The target is molybdenum cofactor guanylyltransferase from Histophilus somni.

Target sequence: MATTISAVILAGGQAKRMAGLDKGLQLLQGKPLYQHCLQRLTNQVSSISINANRHQAIYQQSGVEVFGDELEDFQGPLSGILTALERANTDFVLFVPCDSPFLPLNLCEKLQSAVENSKSLLAYANDGEREHPAFSLLSTQLKLPLRVYLQSGHRQMLQFFRQHKAISVDFSLQKQAFVNMNTLQDIEKYQNIYA

Starting binder sequence: DLRRFNLLYSRAMAYKNLVEYYEDELGGMRERLDELADRLEKLNIDDREERRRLIRETIEEFRKVRDRMKKVPKLRAFVEKYLPGEEDYEKFLQ

Predicted structure:
């Protein structure tokens, strides 16, 4: 009866802007970025896993399940999202990028409300200025359309979301929650911010 | 039931993507799927007769695409592994 939701931290991408470093493992205030995400998700969902294609043993020290992408030839977050949807045991999966240590504490609640009120299969966040599709909630029933999308040569996340009538959910009152750590300089900027 | 209908729409978009990608093998099927997807998008969900008719037409087109893909050796494994068959279609007809 009640909708079930699990979460996945997306740590599988290549960090070209960080000279190939694993972004999720970079330290903010002495803690890897992915662990900041884990901490902020702990009270939002009942289970959390990590999608990572590198350094899986390091991610496994967190104590949550770690899995790599099923499809070898694809790059980008939709590949990890497909793998997550195909392995999931819940009705929906919440996705967040590993480089967003300040992700909203009400992320799941707001995205879930949007899909329940609209009967949509998926929702994602916007900050009033930009779309943030890596912060998204997808029905596991989207795994077939997503597999076909990727295997037919498409990769763009917002294109898939629009094709399937995604709801863009307004987080403009929490715009700073969507700060991404894209470079080492970004991380340095936030080393002294009160948590 | 609106969520079930939205799932049917998403599957129609999946089939549309398939016929567009495999145009050489599935040529001529795109226009019918485009028409069905447009009708699914514009349907008044409270019109039960049109809803039932559209669902049946959409599933019949899924069958045609699936059957044609099964006759193409390079596509047969994909169909058998990932494309749902008749048991799954019945959930939309309820």
């Amino acid at each position: 009866m009640a909708t079930t939701i699990s979460a996945v931290i997306l740590a599988g991408g290549q960090a070209k802007r960080m000279a190939g470093l694993d972004k999720g493992l970079q330290l903010l205030q002495g803690k890897p970025l992915y662990q900041h995400c884990l901490q902020r998700l702990t009270n939002q969902v009942s289970s959390i896993s990590i999608n990572a294609n590198r350094h899986q043993a390091i991610y496994q020290q967190s104590g949550v399940e770690v899995f790599g992408d099923e499809l070898e030839d694809f790059q980008g977050p939709l590949s990890g999202i497909l793998t997550a949807l195909e392995r999931a045991n819940t009705d929906f999966v919440l996705f967040v990028p590993c480089d967003s240590p300040f992700l909203p504490l009400n992320l799941c609640e707001k995205l879930q409300s949007a899909v329940e009120n609209s009967k949509s299969l998926l929702a994602y966040a916007n900050d009033g200025e930009r779309e943030h599709p890596a912060f998204s909630l997808l029905s596991t029933q989207l795994k077939l359309p997503l597999r076909v999308y990727l295997q037919s040569g498409h990769r763009q996340m917002l294109q898939f979301f629009r094709q399937h009538k995604a709801i863009s959910v307004d987080f403009s009152l929490q715009k700073q929650a969507f700060v991404n750590m894209n470079t080492l300089q970004d991380i340095e900027k936030y080393q002294n911010i009160y948590a | 039931d609106l969520r079930r209908f939205n799932l049917l729409y998403s599957r129609a978009m999946a089939y549309k993507n398939l016929v567009e990608y495999y145009e050489d093998e599935l040529g001529g099927m795109r226009e019918r799927l485009d028409e069905l997807a447009d009708r699914l998008e514009k349907l008044n969900i409270d019109d039960r007769e049109e809803r039932r008719r559209l669902i049946r037409e959409t599933i019949e087109e899924f069958r045609k695409v699936r059957d044609r893909m099964k006759k193409v050796p390079k596509l047969r494994a994909f169909v058998e592994k990932y494309l749902p068959g008749e048991e799954d279609y019945e959930k939309f007809l309820q």

All structures here are computer models, and every effect on binding is predicted by scoring them rather than measured.

## Step 1: positions 17 and 78

Asn17→Val + Phe78→Leu is inferior by the score to the starting binder, which serves as the reference until a variant surpasses it. Position 17 trades a hydrogen bond to target Gln163 for nonpolar contact with Val148. The Phe78 ring lies against target Arg147, Val148 and Gln151, whereas leucine only grazes Gln151. Either loss could be responsible.

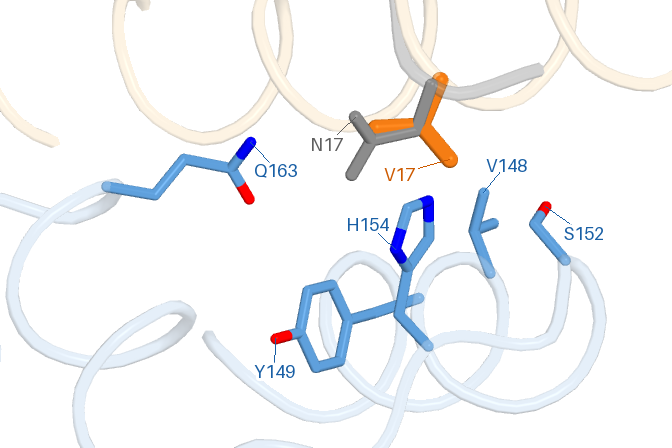
Asn17→Val, with the old side chain in gray, the new one in orange, and target residues including Val148 and Gln163 in blue. Dashes in these pictures mark polar contacts in a single prediction; the discussion ignores those that don't recur across predictions.

## Step 2: positions 3 and 82

Arg3→Ser + Tyr82→Val is disfavored by the calculation. Arg3 reaches target Phe92 and Lys119 and hydrogen-bonds to the Ser120 backbone, while serine scarcely reaches Lys119. Val82 still meets target Arg147 but cannot make the tyrosine's hydrogen bond.

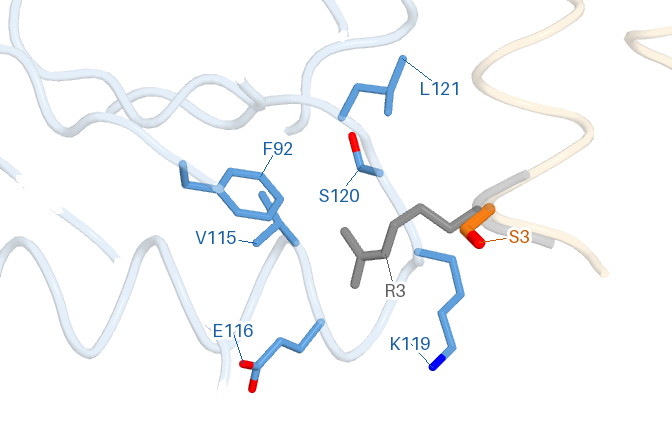
Arg3→Ser near target Phe92, Lys119 and Ser120.

## Step 3: positions 9 and 55

Tyr9→Lys + Ile55→Ala is predicted to be damaging. Tyr9 rests against target Lys165, and its replacement makes no lasting contact, perhaps because the two lysines repel. Position 55, in the third helix, is off the interface, though a smaller residue there might affect the fold.

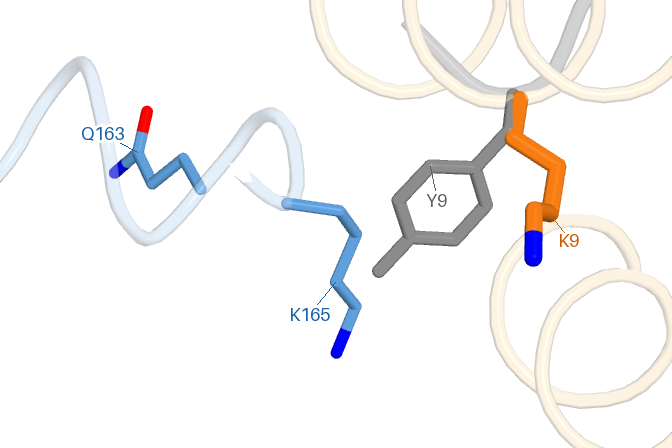
Tyr9→Lys with target Gln163 and Lys165.

## Step 4: positions 7 and 10

Leu7→Glu + Ser10→Glu is strongly disfavored. In the reference, Leu7 sits against target Leu121 and Gln141, and Ser10 hydrogen-bonds to target His164. The variant cannot be placed reliably on the target, so its contacts are unknown. Burying carboxylates in this closely fitted patch is probably costly.

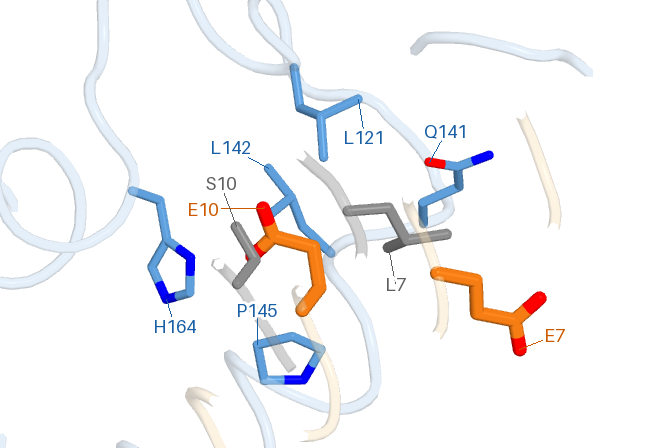
Leu7→Glu + Ser10→Glu with target Leu121, Gln141 and His164.

## Step 5: positions 6 and 82

Asn6→Gln + Tyr82→Asn is predicted to be tolerated, with no gain, and is not kept. Position 6 exchanges a hydrogen bond to the target's Lys119 backbone for contact with Leu121. Asn82 preserves the bond to target Arg147, suggesting that a ring is not essential there.

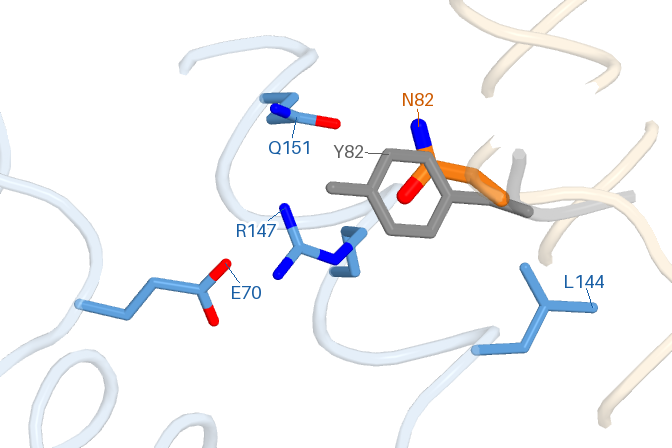
Tyr82→Asn near target Leu144, Arg147 and Gln151.

## Step 6: positions 17 and 82

Asn17→Glu + Tyr82→His is superior by the score and becomes the reference. Position 17 leaves target Gln163 to lie against Val148 and hydrogen-bond to Ser152 and His154, both suitable donors for a carboxylate. His82 maintains the bond to target Arg147, and binder Arg11 gains one to target Gln141. The glutamate's new partners are a plausible explanation, but neither edit is tested alone.

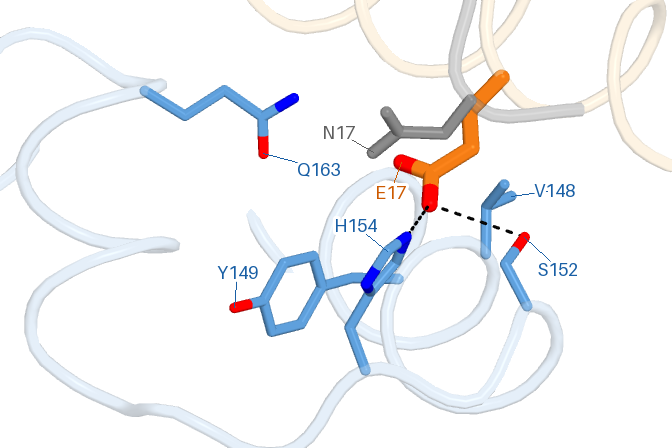
Asn17→Glu among target Val148, Ser152, His154 and Gln163.

## Step 7: positions 9 and 84

Tyr9→Gln + Pro84→Trp is far inferior to the new reference by the score. Gln9 only brushes target Gln163 and Lys165, and the bulky Trp84, in a binder loop, finds little more than a glancing contact with target Gln141. Binder Arg3 also loses the salt bridge to target Glu116 that it makes in the reference.

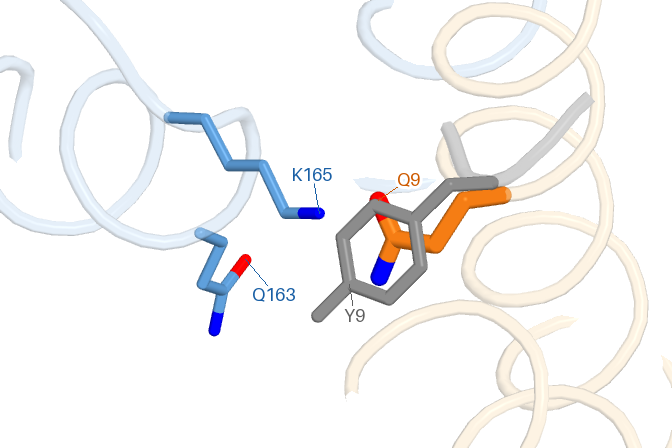
Tyr9→Gln beside target Gln163 and Lys165.

## Step 8: positions 9 and 82

The calculation disfavors Tyr9→Gln + His82→Tyr. Gln9 hydrogen-bonds to target Lys165, and the restored Tyr82 bonds to target Glu70 and Arg147. These additions apparently do not offset the losses, which include the ring at position 9, the Arg3 salt bridge and the contact of Glu17 with target Val148.

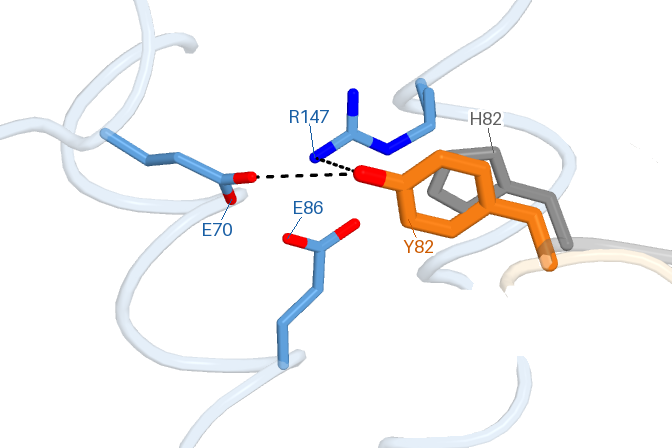
His82→Tyr with target Glu70, Glu86 and Arg147.

## Step 9: positions 6 and 82

Asn6→Gln + His82→Gln is predicted to be very damaging. Position 6 moves its hydrogen bond from the backbone of target Lys119 to that of His164, while Gln82 still bonds to target Arg147. Binder Leu7 loses target Leu121, which may signal a shift of the first helix. Since Gln6 is tolerated in step 5, the penalty seems to depend on the accompanying residues.

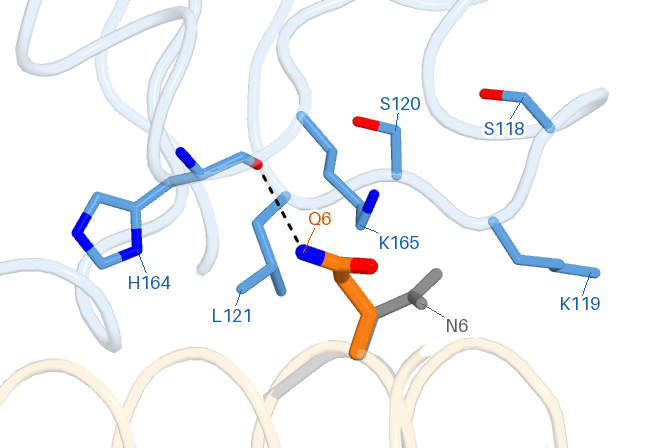
Asn6→Gln near target Lys119, Leu121, His164 and Lys165.

## Step 10: positions 3 and 21

Arg3→Gln + Tyr21→Asn scores about level with the reference, which stays. Gln3 keeps contact with target Lys119 but gives up the Glu116 salt bridge and a hydrogen bond to the Val115 backbone. Asn21 replaces ring contacts at target Gln151 and Ser152 with a hydrogen bond to Ser152. That bond, and the removal of a positive charge near Lys119, may balance the losses.

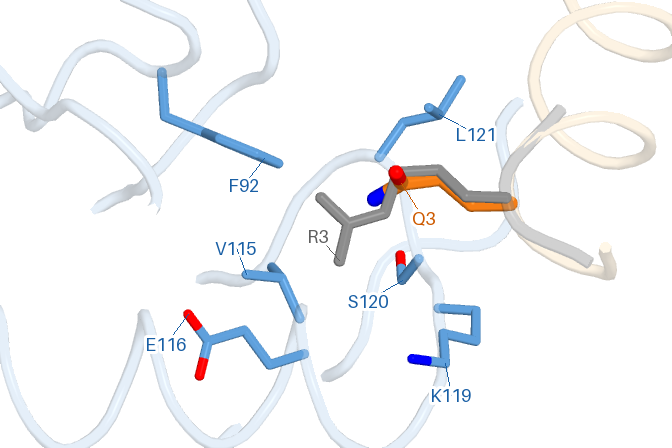
Arg3→Gln with target Val115, Glu116 and Lys119.

## Step 11: positions 3 and 17

Arg3→Phe + Glu17→Asn is neutral in the calculation and is not adopted. Phe3 lacks the arginine's polar bonds but spreads over target Lys119, Ser120, Leu121 and Ser139. Asn17 returns from target Ser152 and His154 to Gln163. A gain at one site could be masking a loss at the other, or both effects could be small.

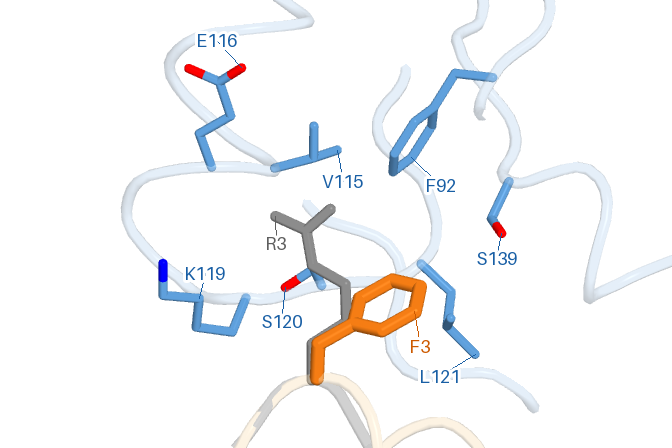
Arg3→Phe near target Lys119, Ser120, Leu121 and Ser139.

## Step 12: positions 9 and 17

Tyr9→Glu + Glu17→Tyr is inferior by the score. Glu9 forms a salt bridge with target Lys165, and Tyr17 covers target Val148, Tyr149 and His154 while bonding to Gln163. However, the hydrogen bonds to Ser152 and His154 disappear, as does that between binder His82 and target Arg147. An attractive new charge pair does not ensure a net gain.

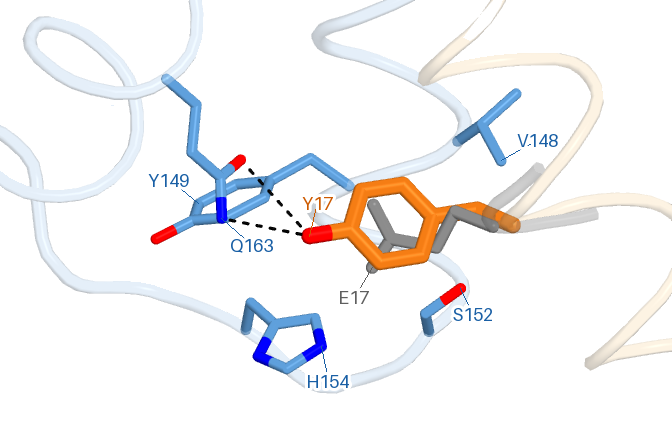
Glu17→Tyr among target Val148, Tyr149, His154 and Gln163.

## Step 13: positions 7 and 22

Leu7→Trp + Tyr22→Asn is heavily disfavored by the calculation. Trp7 hydrogen-bonds to target Gln141 but no longer meets Leu121, and Asn22 drops the tyrosine's bond to target Gln151. As in step 9, a large penalty accompanies separation from Leu121, suggesting that the hydrophobic pairing of leucines matters.

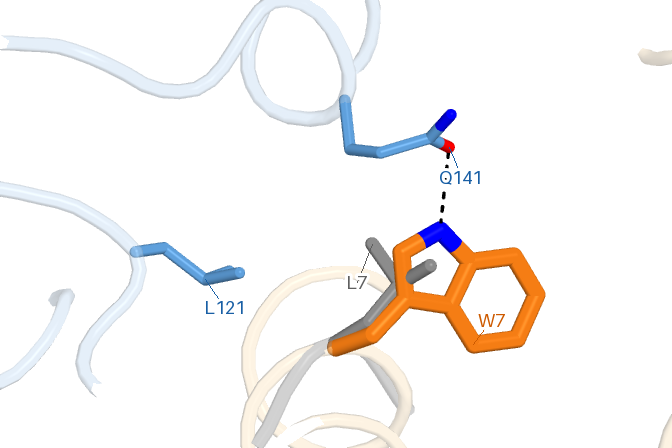
Leu7→Trp with target Leu121 and Gln141.

## Step 14: positions 3 and 6

Arg3→Glu + Asn6→Tyr is predicted to be severely damaging. Glu3 loses the bonds to target Val115 and Glu116, and the latter may repel it. Tyr6 lies across target Lys119, Ser120 and Leu121 without the asparagine's backbone bond. Binder Leu7 again parts from Leu121, and Ser10 fits less closely against target His164, possibly because the new ring crowds the site.

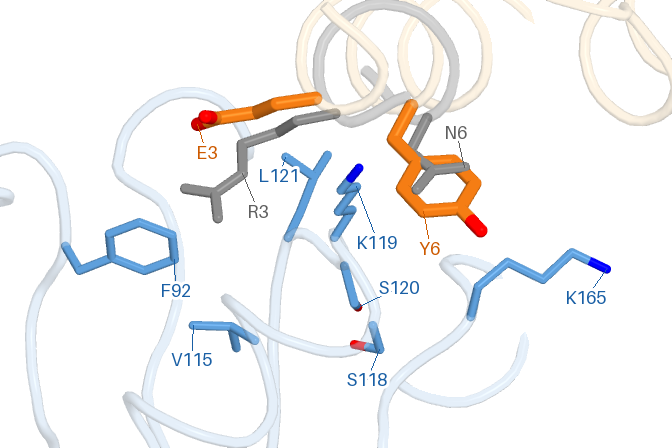
Arg3→Glu + Asn6→Tyr near target Phe92, Lys119, Ser120 and Leu121.

## Step 15: positions 11 and 13

Arg11→Tyr + Met13→Leu is slightly favored by the calculation, and both edits are carried forward. Where Arg11 offers only a hydrogen bond to target Gln141, Tyr11 bonds to that residue's backbone and lays its ring on Leu144 and Pro145. Leu13 retains target Gln163 and adds His164. Broader coverage by nonpolar atoms may account for the small gain.

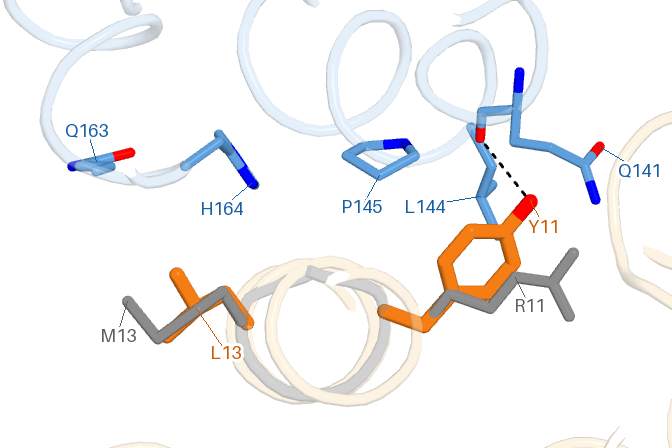
Arg11→Tyr + Met13→Leu with target Gln141, Leu144, Pro145, Gln163 and His164.

## Step 16: positions 21 and 45

Tyr21→Ala + Ile45→Leu is predicted to be tolerated, leaving the reference unchanged. Alanine gives up the contacts with target Gln151 and Ser152, while loop position 45 stays clear of the target. Together with step 10, this suggests that the Tyr21 ring contributes little.

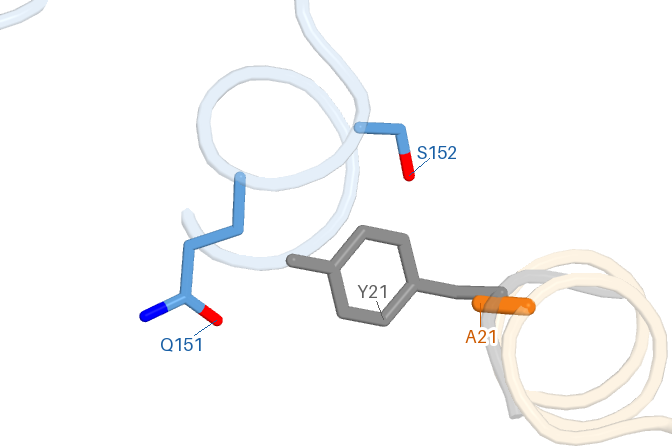
Tyr21→Ala beside target Gln151 and Ser152.

## Step 17: positions 61 and 70

Glu61→Ala + Lys70→Leu makes no appreciable difference to the score and is set aside. Both positions lie in the binder's third helix and have no stable target contact before or after the edits.

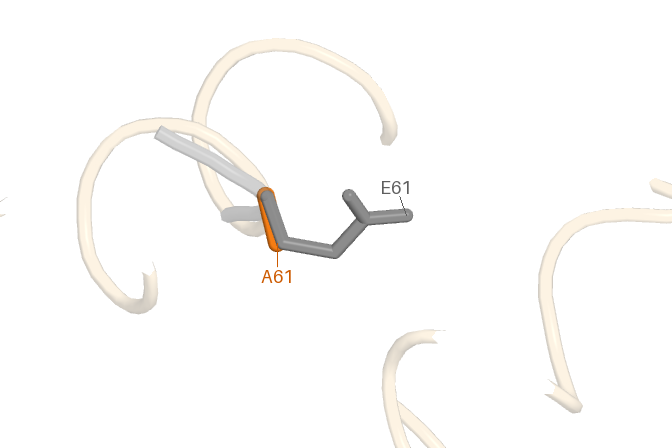
Glu61→Ala, with no target residue near enough to be drawn.

## Step 18: positions 11 and 86

The calculation is indifferent to Tyr11→Phe + Glu86→Asp, so the reference stands. Phe11 loses the hydrogen bond to target Gln141 but still covers Leu144 and Pro145, and binder position 86 is off the interface. The ring at position 11 therefore appears to serve without its hydroxyl.

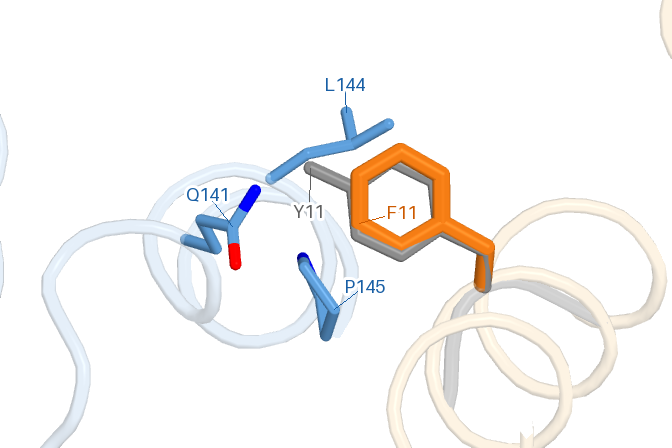
Tyr11→Phe with target Gln141, Leu144 and Pro145.

## Step 19: positions 30 and 37

Arg30→Lys + Ala37→Val is predicted to be slightly advantageous and becomes the reference. Both positions are in the second helix, and neither the old nor the new residues engage the target. The contacts do not explain this gain.

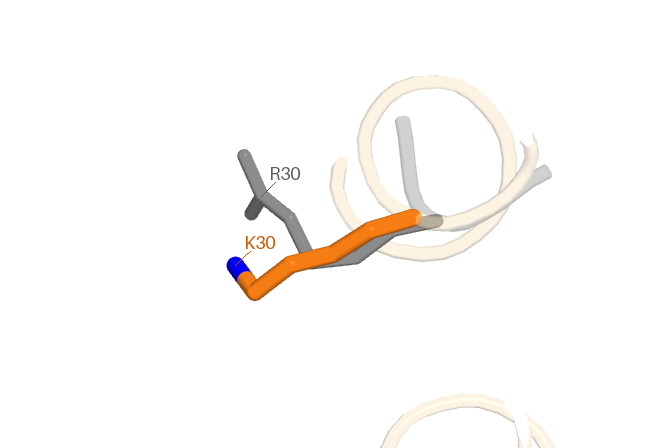
Arg30→Lys, with no target residue close enough to show.

## What the predictions favor

The best design is that of step 19, far superior to the start by the score and with a confidently modelled interface. It carries Arg11→Tyr + Met13→Leu + Asn17→Glu + Arg30→Lys + Ala37→Val + Tyr82→His.

Final binder sequence: DLRRFNLLYSYALAYKELVEYYEDELGGMKERLDELVDRLEKLNIDDREERRRLIRETIEEFRKVRDRMKKVPKLRAFVEKHLPGEEDYEKFLQ

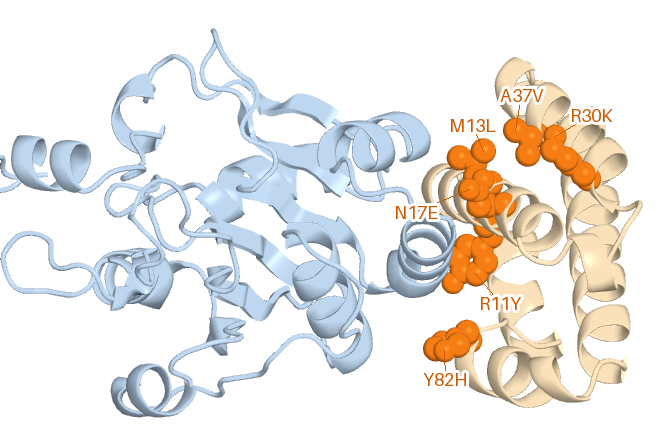
The final complex, with the target in pale blue, the binder in pale orange and side chains that differ from the start as orange spheres.

The binder's first helix carries most of the modelled interface, although the pairing of edits makes each residue's role an inference. The predictions favor leucine at position 7 against target Leu121, flanked by small polar residues: Asn6 for the target's Lys119 backbone and Ser10 for its His164. They also favor tyrosine at position 9 against target Lys165, since every variant replacing it scores worse. An aromatic ring at position 11 suits target Leu144 and Pro145, leucine at 13 suits Gln163 and His164, and glutamate at 17 suits the polar edge formed by Ser152 and His154.

There is more latitude at binder position 21, and at position 3, where arginine, glutamine and phenylalanine all appear acceptable. In the fourth helix, a polar residue such as histidine at 82 suits target Arg147, though a hydrogen bond there does not secure a good score. The calculations argue against acidic residues at positions 3, 7 and 10, a very short side chain at 3, bulky rings at 6 and 7, and above all changes that draw binder Leu7 away from target Leu121.